# A walk across one face of a HicB-like antitoxin

The surface in question was a patchwork. Helices, strands and loops met there, and acidic, polar and greasy side chains lay close together. It belonged to a HicB-like antitoxin domain from the Terrabacteria group, the kind of protein that restrains a partner toxin. The binder was an antibody Fv, with its VH and VL domains sharing the patch.

Every structure and every outcome described here was computed; no binding experiment stands behind any of them.

The target sequence: MKYAVVYERTPNNYCAYAPDLPGCISTGKTWDDVREMIQEAITFHLEDMAENGEPVLLPRMSVGDAMAYHVESLSQAGEDIPDLETTFGTVEVEVATATSTAAPA

The starting design, our first reference: VH: QVHLVQSGSELKKPGASVKVSCKASGYTKIGFFIKWVRQAPGQGLEWMGWINSDDGDFAYAQGFTGRFVFSLDTSVDTAFLEISSLKTEDTGIYYCATNGRKKKGGEYSFLSAIRVWGRGTLVTVSS VL: QSVLTQPPSASGTPGQSVNISCSGSSSLIELFSVYWYQQLPGTAPKLLIYRNTVRPSGVPDRFSGSKSDTSASLAISGLRSEDEADYYCATAYPRGVEFLFGGGTKLTVL

Predicted complex (target, then binder):
């Protein structure tokens, strides 16, 4: 499954988040690091959801949807959240069938 | 199991400085992000910012960019909050907190939930 | 002013249900994850709900969270006297692991 990802350059590092997975974030010292870390973050987030009996959150946003999400979140956050250098992409993760079937409601 | 042990209460006069400590115990490594939260007497929780225990990266929330300094001593798994030029409105409880979950082979920034809280350090600033 | 708005107080009697609201702009509630914390008198906050609806291990199922486009709600069923506490909603910004806390709700159990 492919999740849209937003990457931002912060003053000291790089940050990434997946809009389809609220609270799923990672950091890294380089662009290559943060790209690797967000893949691990998404995998871990889905595993934590499965451990808590939550259904798998399938990716719903395209890259374009994630761009719109990000722009809207900046406009609503006001002047206290800077507009940082931003890149968008996708991250493919493997969704274990046993994980999704282990946690039906 | 991560536990956060904070230093004891402080009584200070305006213009002094204070340094609050937050030591990780029960697990040998301080949490991935040490987060600081202030609570003035009778008031709500106020986000102050964070410091990354692995590389010393940090961010301060708006209003905390001047007199407030986060630091680390990783040799003793301890984070610090220093407040300089104390004012009476700095009176409150200062909590350290972290995500508390350890990911196999990785960092814990992936879960933003604050799960583990220290008991808080009361700082009283009065003439 | 807090960007997450909670009623300053709520009350109920033992055995009843109560809802505590948390409202904000659509971008804060719709787009970001909502957390709930319980703070018993004289103690540190305790995580009650994360990811809008999830209870950590050890939190009774009489606590439940929900979210709509512009608001979130904490429901407490079967009220007990020990539920008398301050309750805070929060949202975790996806950027830089930041939190925004609501102003808090003082729950009184009569």
């Amino acid at each position: 499954m492919k999740y849209a990802v937003v990457y931002e350059r912060t003053p000291n590092n790089y940050c990434a988040y997946a809009p389809d997975l609220p609270g799923c974030i990672s950091t890294g010292k380089t662009w290559d690091d943060v790209r690797e870390m967000i893949q691990e973050a998404i995998t871990f987030h889905l595993e934590d959801m499965a451990e808590n009996g939550e259904p798998v959150l399938l990716p719903r946003m395209s890259v374009g949807d994630a761009m719109a999400y990000h722009v809207e979140s900046l406009s609503q956050a006001g002047e206290d959240i800077p507009d940082l250098e931003t890149t968008f992409g996708t991250v493919e993760v493997e969704v274990a069938t046993a994980t999704s079937t282990a946690a039906p409601a | 199991q991560v536990h956060l042990v904070q230093s004891g209460s402080e009584l200070k006069k305006p213009g002094a400085s204070v340094k609050v400590s937050c030591k990780a115990s029960g697990y040998t490594k301080i949490g991935f992000f040490i987060k600081w939260v202030r609570q003035a007497p009778g008031q709500g929780l106020e986000w102050m910012g964070w410091i990354n225990s692995d590389d010393g990266d940090f961010a301060y929330a708006q209003g905390f960019t001047g007199r407030f300094v986060f630091s680390l001593d990783t040799s003793v798994d301890t984070a610090f909050l220093e407040i300089s030029s104390l004012k009476t409105e700095d009176t409150g409880i200062y909590y350290c907190a972290t995500n508390g979950r350890k990911k196999k082979g990785g960092e814990y920034s992936f879960l933003s939930a604050i799960r583990v809280w220290g008991r808080g350090t009361l700082v009283t600033v009065s003439s | 002013q807090s960007v997450l708005t909670q009623p300053p107080s709520a009350s109920g009697t033992p055995g009843q249900s109560v809802n505590i609201s948390c409202s904000g702009s659509s971008s804060l509630i719709e787009l970001f994850s909502v957390y709930w914390y319980q703070q018993l008198p004289g103690t540190a906050p305790k995580l009650l709900i994360y990811r809008n609806t999830v209870r950590p291990s050890g939190v009774p199922d009489r606590f439940s969270g929900s979210k709509s486009d512009t608001s979130a709600s904490l429901a407490i069923s079967g009220l007990r006297s020990e539920d008398e506490a301050d309750y805070y909603c929060a949202t975790a910004y996806p950027r830089g692991v930041e939190f925004l806390f609501g102003g808090g709700t003082k729950l009184t159990v009569l």

Residues are numbered sequentially along each chain, so these are not standard antibody numbers. Binder residues carry VH or VL; the others belong to the target.

In the starting model, VH Asp57 hydrogen-bonded to Asn13, VH Arg101 paired with the acids Asp48 and Glu51, and VH Phe110 lay among Ser26, Glu40, Ala41 and Phe44. On the VL side, Tyr50 and Arg51 reached Asp48, Leu31 and Phe32 covered Tyr69 and Ser73, and Arg95 paired with Glu8. Each candidate below was compared with the reference of its moment.

## Glutamate in place of VL Pro94

The first candidate carried one mutation, glutamate in place of VL Pro94. It ranked worse than the reference in predicted binding, so the reference stayed. The proline had rested against the target's Tyr17. The model could not settle where the glutamate sat, but a charged side chain was probably a poor substitute for an apolar one against that aromatic ring.

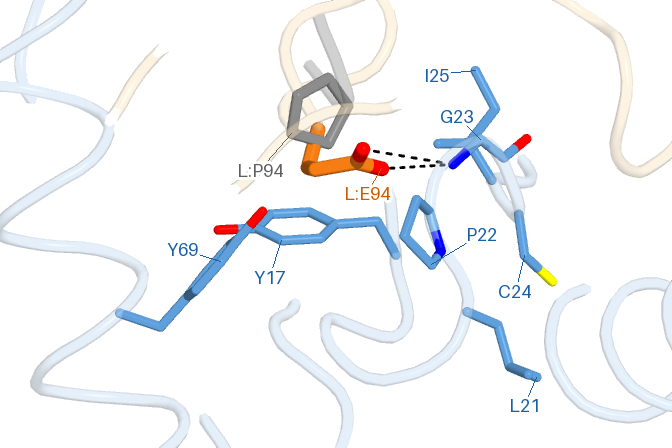
Glutamate in place of VL Pro94, with the old side chain gray, the new one orange and target residues including Tyr17, Pro22 and Ile25 blue. Throughout, dashed lines are the polar contacts of just the one model drawn; only those that persist from model to model count as bonds in the text.

## Leucine in place of VH Phe33 and VL Phe32, tyrosine in place of VH Asp55 and VL Arg51

Four mutations came together here: leucine in place of VH Phe33 and of VL Phe32, and tyrosine in place of VH Asp55 and of VL Arg51. The candidate was expected to be a weaker binder, and the reference did not change. VL Arg51 had held a salt bridge with Asp48 and Glu54, which an uncharged tyrosine cannot form. VL Phe32 had covered Tyr69 and Ser73, VH Asp55 had touched Lys29, and VH Phe33 had only grazed Thr27. The new placements were uncertain, and the blame cannot be divided among the four.

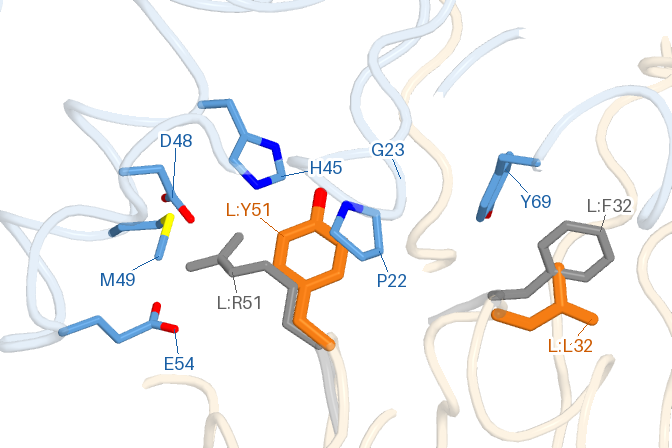
Tyrosine in place of VL Arg51 and leucine in place of VL Phe32, laid onto the earlier design's pose, near target residues Asp48, Glu54 and Tyr69.

## Valine in place of VL Ser33, glutamine in place of VL Tyr50, tyrosine in place of VL Arg51, phenylalanine in place of VL Arg95

This candidate changed only VL: valine for Ser33, glutamine for Tyr50, tyrosine for Arg51 and phenylalanine for Arg95. Predicted binding was weaker, and the reference stood. Ser33 had touched Pro22, while Tyr50 had hydrogen-bonded to Asp48 and Asn52. Both arginines had paired with target acids, Arg51 with Asp48 and Glu54, Arg95 with Glu8. Losing two positive charges facing acids may have contributed, though the set does not isolate it and the new contacts were not resolved.

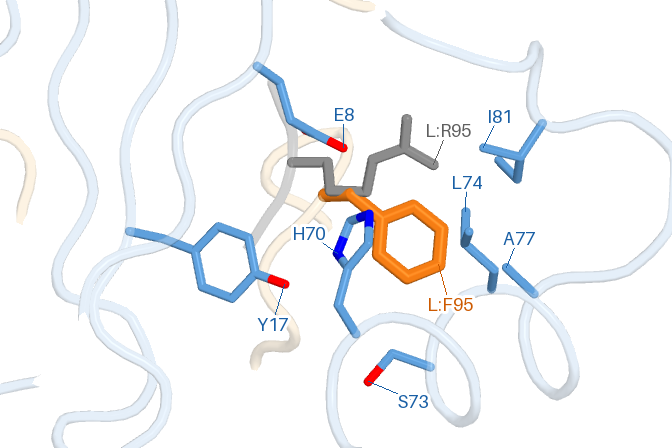
Phenylalanine in place of VL Arg95, with target residues including Glu8, Leu74 and Ile81.

## Glutamate in place of VL Arg95

Next came a single charge reversal, glutamate in place of VL Arg95. By the model, it was less likely to bind than the reference, which was kept. The arginine had paired with Glu8, hydrogen-bonded to the backbone of Pro82, and lain against Leu74 and Ile81. No reliable placement emerged for the glutamate. Repulsion between it and Glu8 is the likeliest reason for the drop.

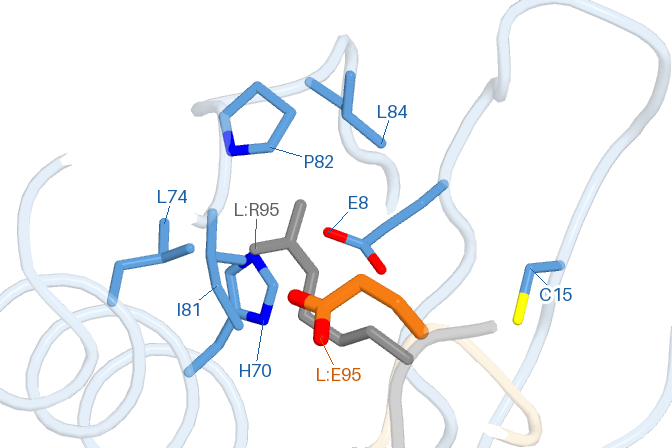
Glutamate in place of VL Arg95, laid onto the earlier design's pose, near target residues Glu8, Leu74, Ile81 and Pro82.

## Serine in place of VL Arg95

The same position then received a small, neutral side chain, serine. Predicted binding was about level with the reference, so nothing was carried forward. Serine merely skimmed Glu8 and Cys15, giving up the arginine's whole set of contacts, while VH Leu111 gained Ile25. Taken with the glutamate result, this suggests that a negative charge here cost more than the absence of a positive one.

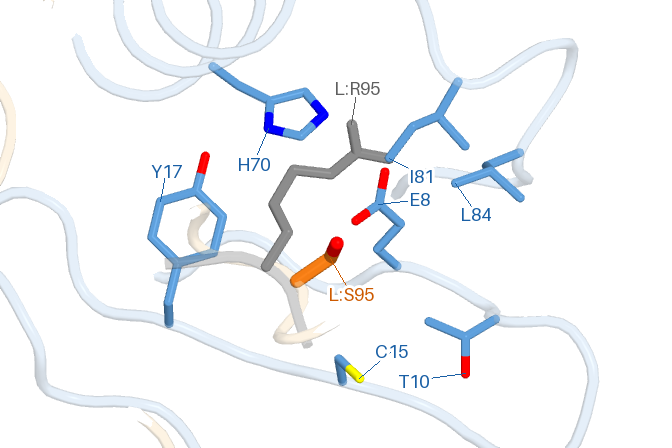
Serine in place of VL Arg95, with target residues including Glu8, Cys15 and Ile81.

## Arginine in place of VL Tyr93

Here arginine stood in place of VL Tyr93. The candidate was predicted to bind far more tightly, and it became the new reference. The tyrosine had lain against Ala77 and Ile81; the arginine instead formed a salt bridge with Glu79. That pairing of opposite charges probably helped. The pose also shifted: VL Ser27 gained a hydrogen bond to the backbone of Gln76, and VH Phe110 lost Ala41, so the new bridge may not be the whole story.

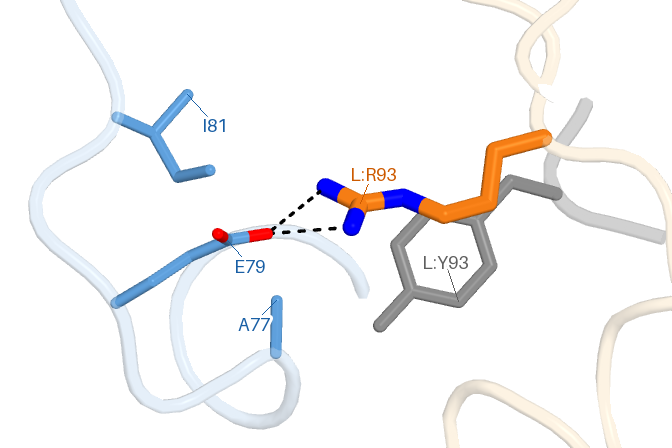
Arginine in place of VL Tyr93, with target residues Ala77, Glu79 and Ile81.

## Phenylalanine in place of VH Ser109

On that new reference, phenylalanine replaced VH Ser109. It ranked far worse in predicted binding, and the reference held. The serine had hardly met Met37 and Ala41, whereas the phenylalanine lay against Phe44, an apparently sensible aromatic contact. Yet VH Arg101 lost its salt bridge with Asp48, and VL Ser27 its bond to Gln76. The lost charge pair may account for part of the fall.

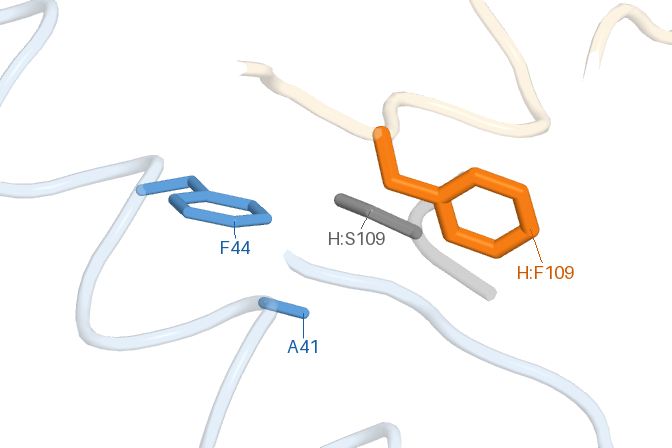
Phenylalanine in place of VH Ser109, with target residues Ala41 and Phe44.

## Glutamine in place of VL Ser26, histidine in place of VL Leu31, leucine in place of VL Ser33, lysine in place of VL Ala92

Four VL mutations arrived at once: glutamine for Ser26, histidine for Leu31, leucine for Ser33 and lysine for Ala92. The candidate was expected to be a much weaker binder, leaving the reference in place. Leu31 had covered Tyr69 and Ser73 and hydrogen-bonded to Tyr69 through its own backbone. Ser33 had touched Pro22; Ser26 and Ala92 had made only slight contact with Gln76 and Ile25. With all four new placements unsettled, the contacts do not say which change mattered.

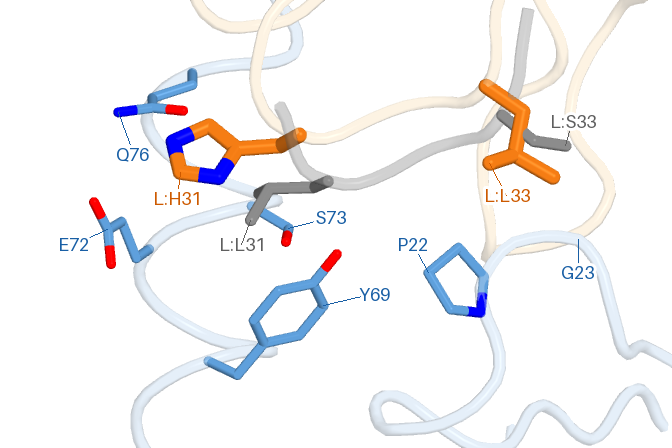
Histidine in place of VL Leu31 and leucine in place of VL Ser33, with target residues including Pro22, Tyr69 and Ser73.

## Glutamate in place of VL Pro94, on the current reference

The glutamate at VL Pro94 now returned in its new setting. Predicted binding was far weaker, and the reference was retained. The proline had still been resting on Tyr17, and the glutamate again had no dependable placement. As before, charge beside an aromatic ring is a plausible cause.

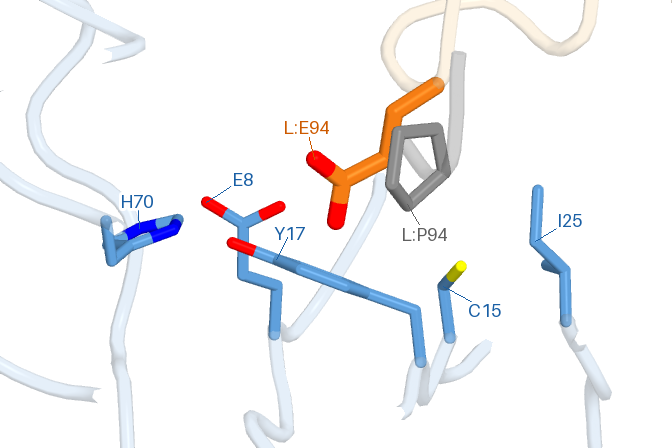
Glutamate in place of VL Pro94, with target residues including Glu8, Tyr17 and Ile25.

## Valine in place of VL Pro94

Valine, another apolar residue, then took the place of VL Pro94. It too was far less likely to bind, by the model, so the reference remained. Valine kept the contact with Tyr17, so that contact alone cannot explain the result. Elsewhere, VH Asp57 lost Lys29, VL Leu31 lost Ser73 and VL Ser27 lost its bond to Gln76, despite gains by VH Phe110 at Phe44 and VL Val54 at Glu54.

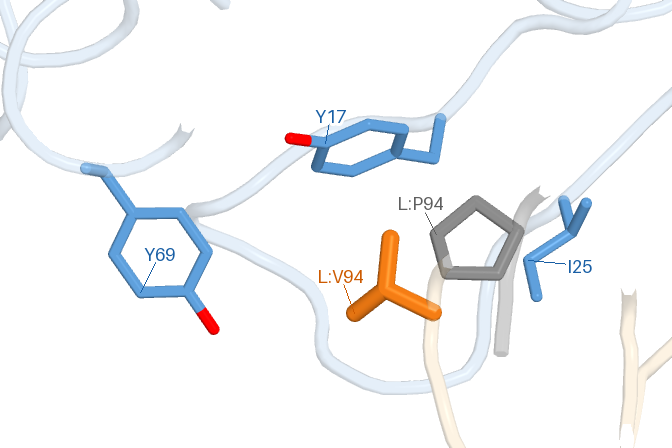
Valine in place of VL Pro94, with target residues Tyr17, Ile25 and Tyr69.

## Asparagine in place of VH Asp57

This candidate exchanged an acid for its neutral amide, asparagine in place of VH Asp57. It was predicted to bind more tightly and became the reference. The aspartate had hydrogen-bonded to Asn13 and touched Lys29. Asparagine kept both and added a hydrogen bond to Thr27, so a neutral polar group probably suited this polar corner. VH Phe33 also gained Thr27, while VL Leu31 lost its backbone bond to Tyr69.

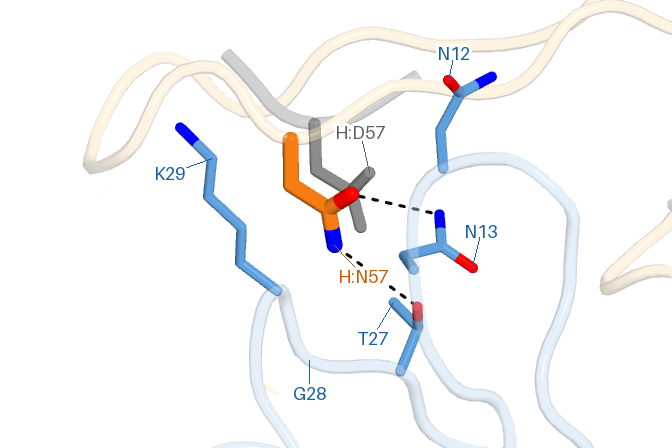
Asparagine in place of VH Asp57, with target residues including Asn13, Thr27 and Lys29.

## Phenylalanine in place of VH Ser109, tyrosine in place of VH Phe110, arginine in place of VL Leu31, asparagine in place of VL Gly96

Phenylalanine for VH Ser109 reappeared, now with tyrosine for VH Phe110, arginine for VL Leu31 and asparagine for VL Gly96. Predicted binding was stronger, and all four mutations passed into the reference. VL Arg31 formed a salt bridge with Glu72 and hydrogen bonds to Ser73 and the backbone of Tyr69, where leucine had offered only packing. VH Tyr110 lay against Phe44 and hydrogen-bonded to His45. VH Phe109 only brushed Phe44, and VL Asn96 was similarly marginal near Asn13. The added charge pair may have helped, but the pose shifted and no single mutation can claim the gain.

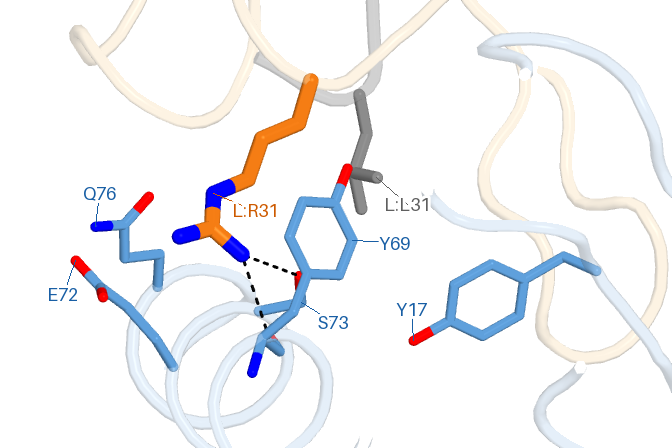
Arginine in place of VL Leu31, with target residues including Tyr69, Glu72 and Ser73.

## Tyrosine in place of VL Pro94

VL Pro94 changed once more, this time to tyrosine. The candidate ranked far worse for predicted binding, and the reference was unchanged. The proline had touched Tyr17 and Ile25. Tyrosine moved to other neighbors, hydrogen-bonding to Glu8 and lying against His70, Leu74 and Ile81. The pose shifted, and VL Arg95 lost its bond to the backbone of Pro82. The larger side chain probably did not fit the proline's place.

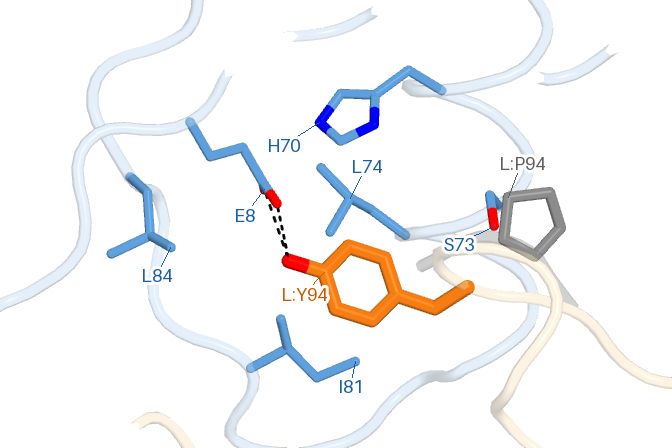
Tyrosine in place of VL Pro94, the old binder laid onto the new pose, with target residues including Glu8, His70 and Leu74.

## Arginine in place of VH Gly56

Arginine next stood in for VH Gly56. Predicted binding was essentially unchanged, and the reference stayed. The glycine had barely met Lys29, and the arginine found no lasting contact with the target, which fits the flat result.

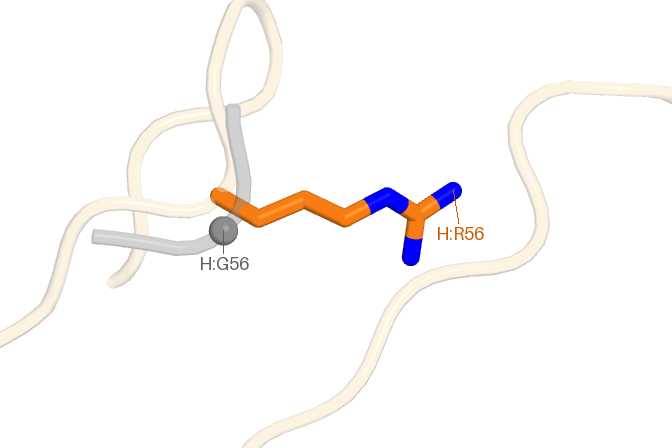
Arginine in place of VH Gly56, with no target residue close enough to be drawn.

## Aspartate in place of VH Gly56 and VL Ser27, phenylalanine in place of VH Leu111, serine in place of VL Tyr50

The last candidate combined aspartate for VH Gly56 and VL Ser27, phenylalanine for VH Leu111 and serine for VL Tyr50. It was expected to be a far weaker binder, and the reference was not replaced. VL Ser27 had hydrogen-bonded to Gln76; its aspartate only lay against Gln76 and Ala77. VL Tyr50 had hydrogen-bonded to Asp48, and the shorter serine held nothing steadily. VH Phe111 moved from Ser26 to Ile25. VH Arg101 and Arg115 gained salt bridges with Asp48, yet these did not rescue the prediction. The lost polar contacts may have mattered, but the four effects cannot be separated.

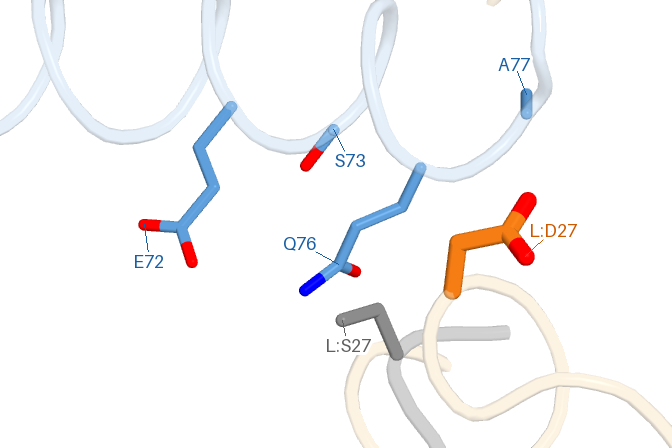
Aspartate in place of VL Ser27, with target residues Glu72, Ser73, Gln76 and Ala77.

## Where the reference ended

The best design was therefore the one carrying VH Asn57, Phe109 and Tyr110 with VL Arg31, Arg93 and Asn96. It was predicted to bind far more strongly than the starting design, through a confidently modelled interface.

The final design: VH: QVHLVQSGSELKKPGASVKVSCKASGYTKIGFFIKWVRQAPGQGLEWMGWINSDDGNFAYAQGFTGRFVFSLDTSVDTAFLEISSLKTEDTGIYYCATNGRKKKGGEYFYLSAIRVWGRGTLVTVSS VL: QSVLTQPPSASGTPGQSVNISCSGSSSLIERFSVYWYQQLPGTAPKLLIYRNTVRPSGVPDRFSGSKSDTSASLAISGLRSEDEADYYCATARPRNVEFLFGGGTKLTVL

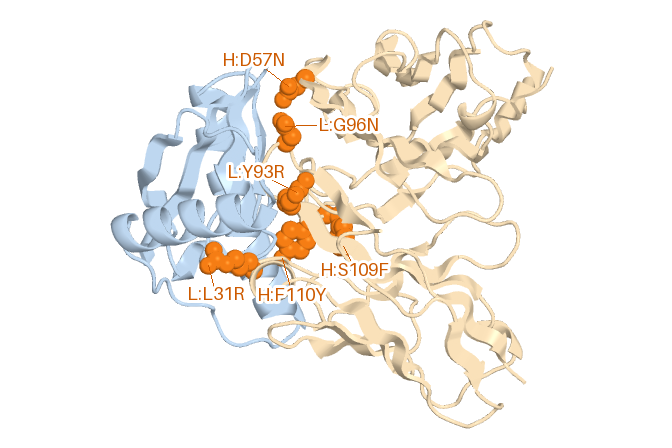
The whole final complex, with the target pale blue, the binder pale orange and the side chains that differ from the start as orange spheres.

## What this target wants from a binder

The predictions favor positive charge where VL meets target acids. Arginine at VL 93 brought a large gain alone, although its bridge to Glu79 is not among the final model's confident contacts. Arginine at VL 31, facing Glu72, improved matters only in company. VL Arg51 sits by Asp48 and Glu54, and both sets that removed it fell. At VL 95, near Glu8, arginine and serine were about equal in the early reference, so the firmer advice is to avoid a negative charge.

VL 94 favors proline beside Tyr17 and Ile25: glutamate, valine and tyrosine all fell. VH 57 favors a neutral polar side chain near Asn13, as asparagine showed alone. An aromatic with a polar group at VH 110 suits Phe44 and His45 in the final model, but was never tested alone. Phenylalanine at VH 109 depended on its setting, failing alone and succeeding in a set. VL Tyr50, which reaches Asp48, is best left in place, with the caution that it changed only in groups. VH 56 offered little to gain.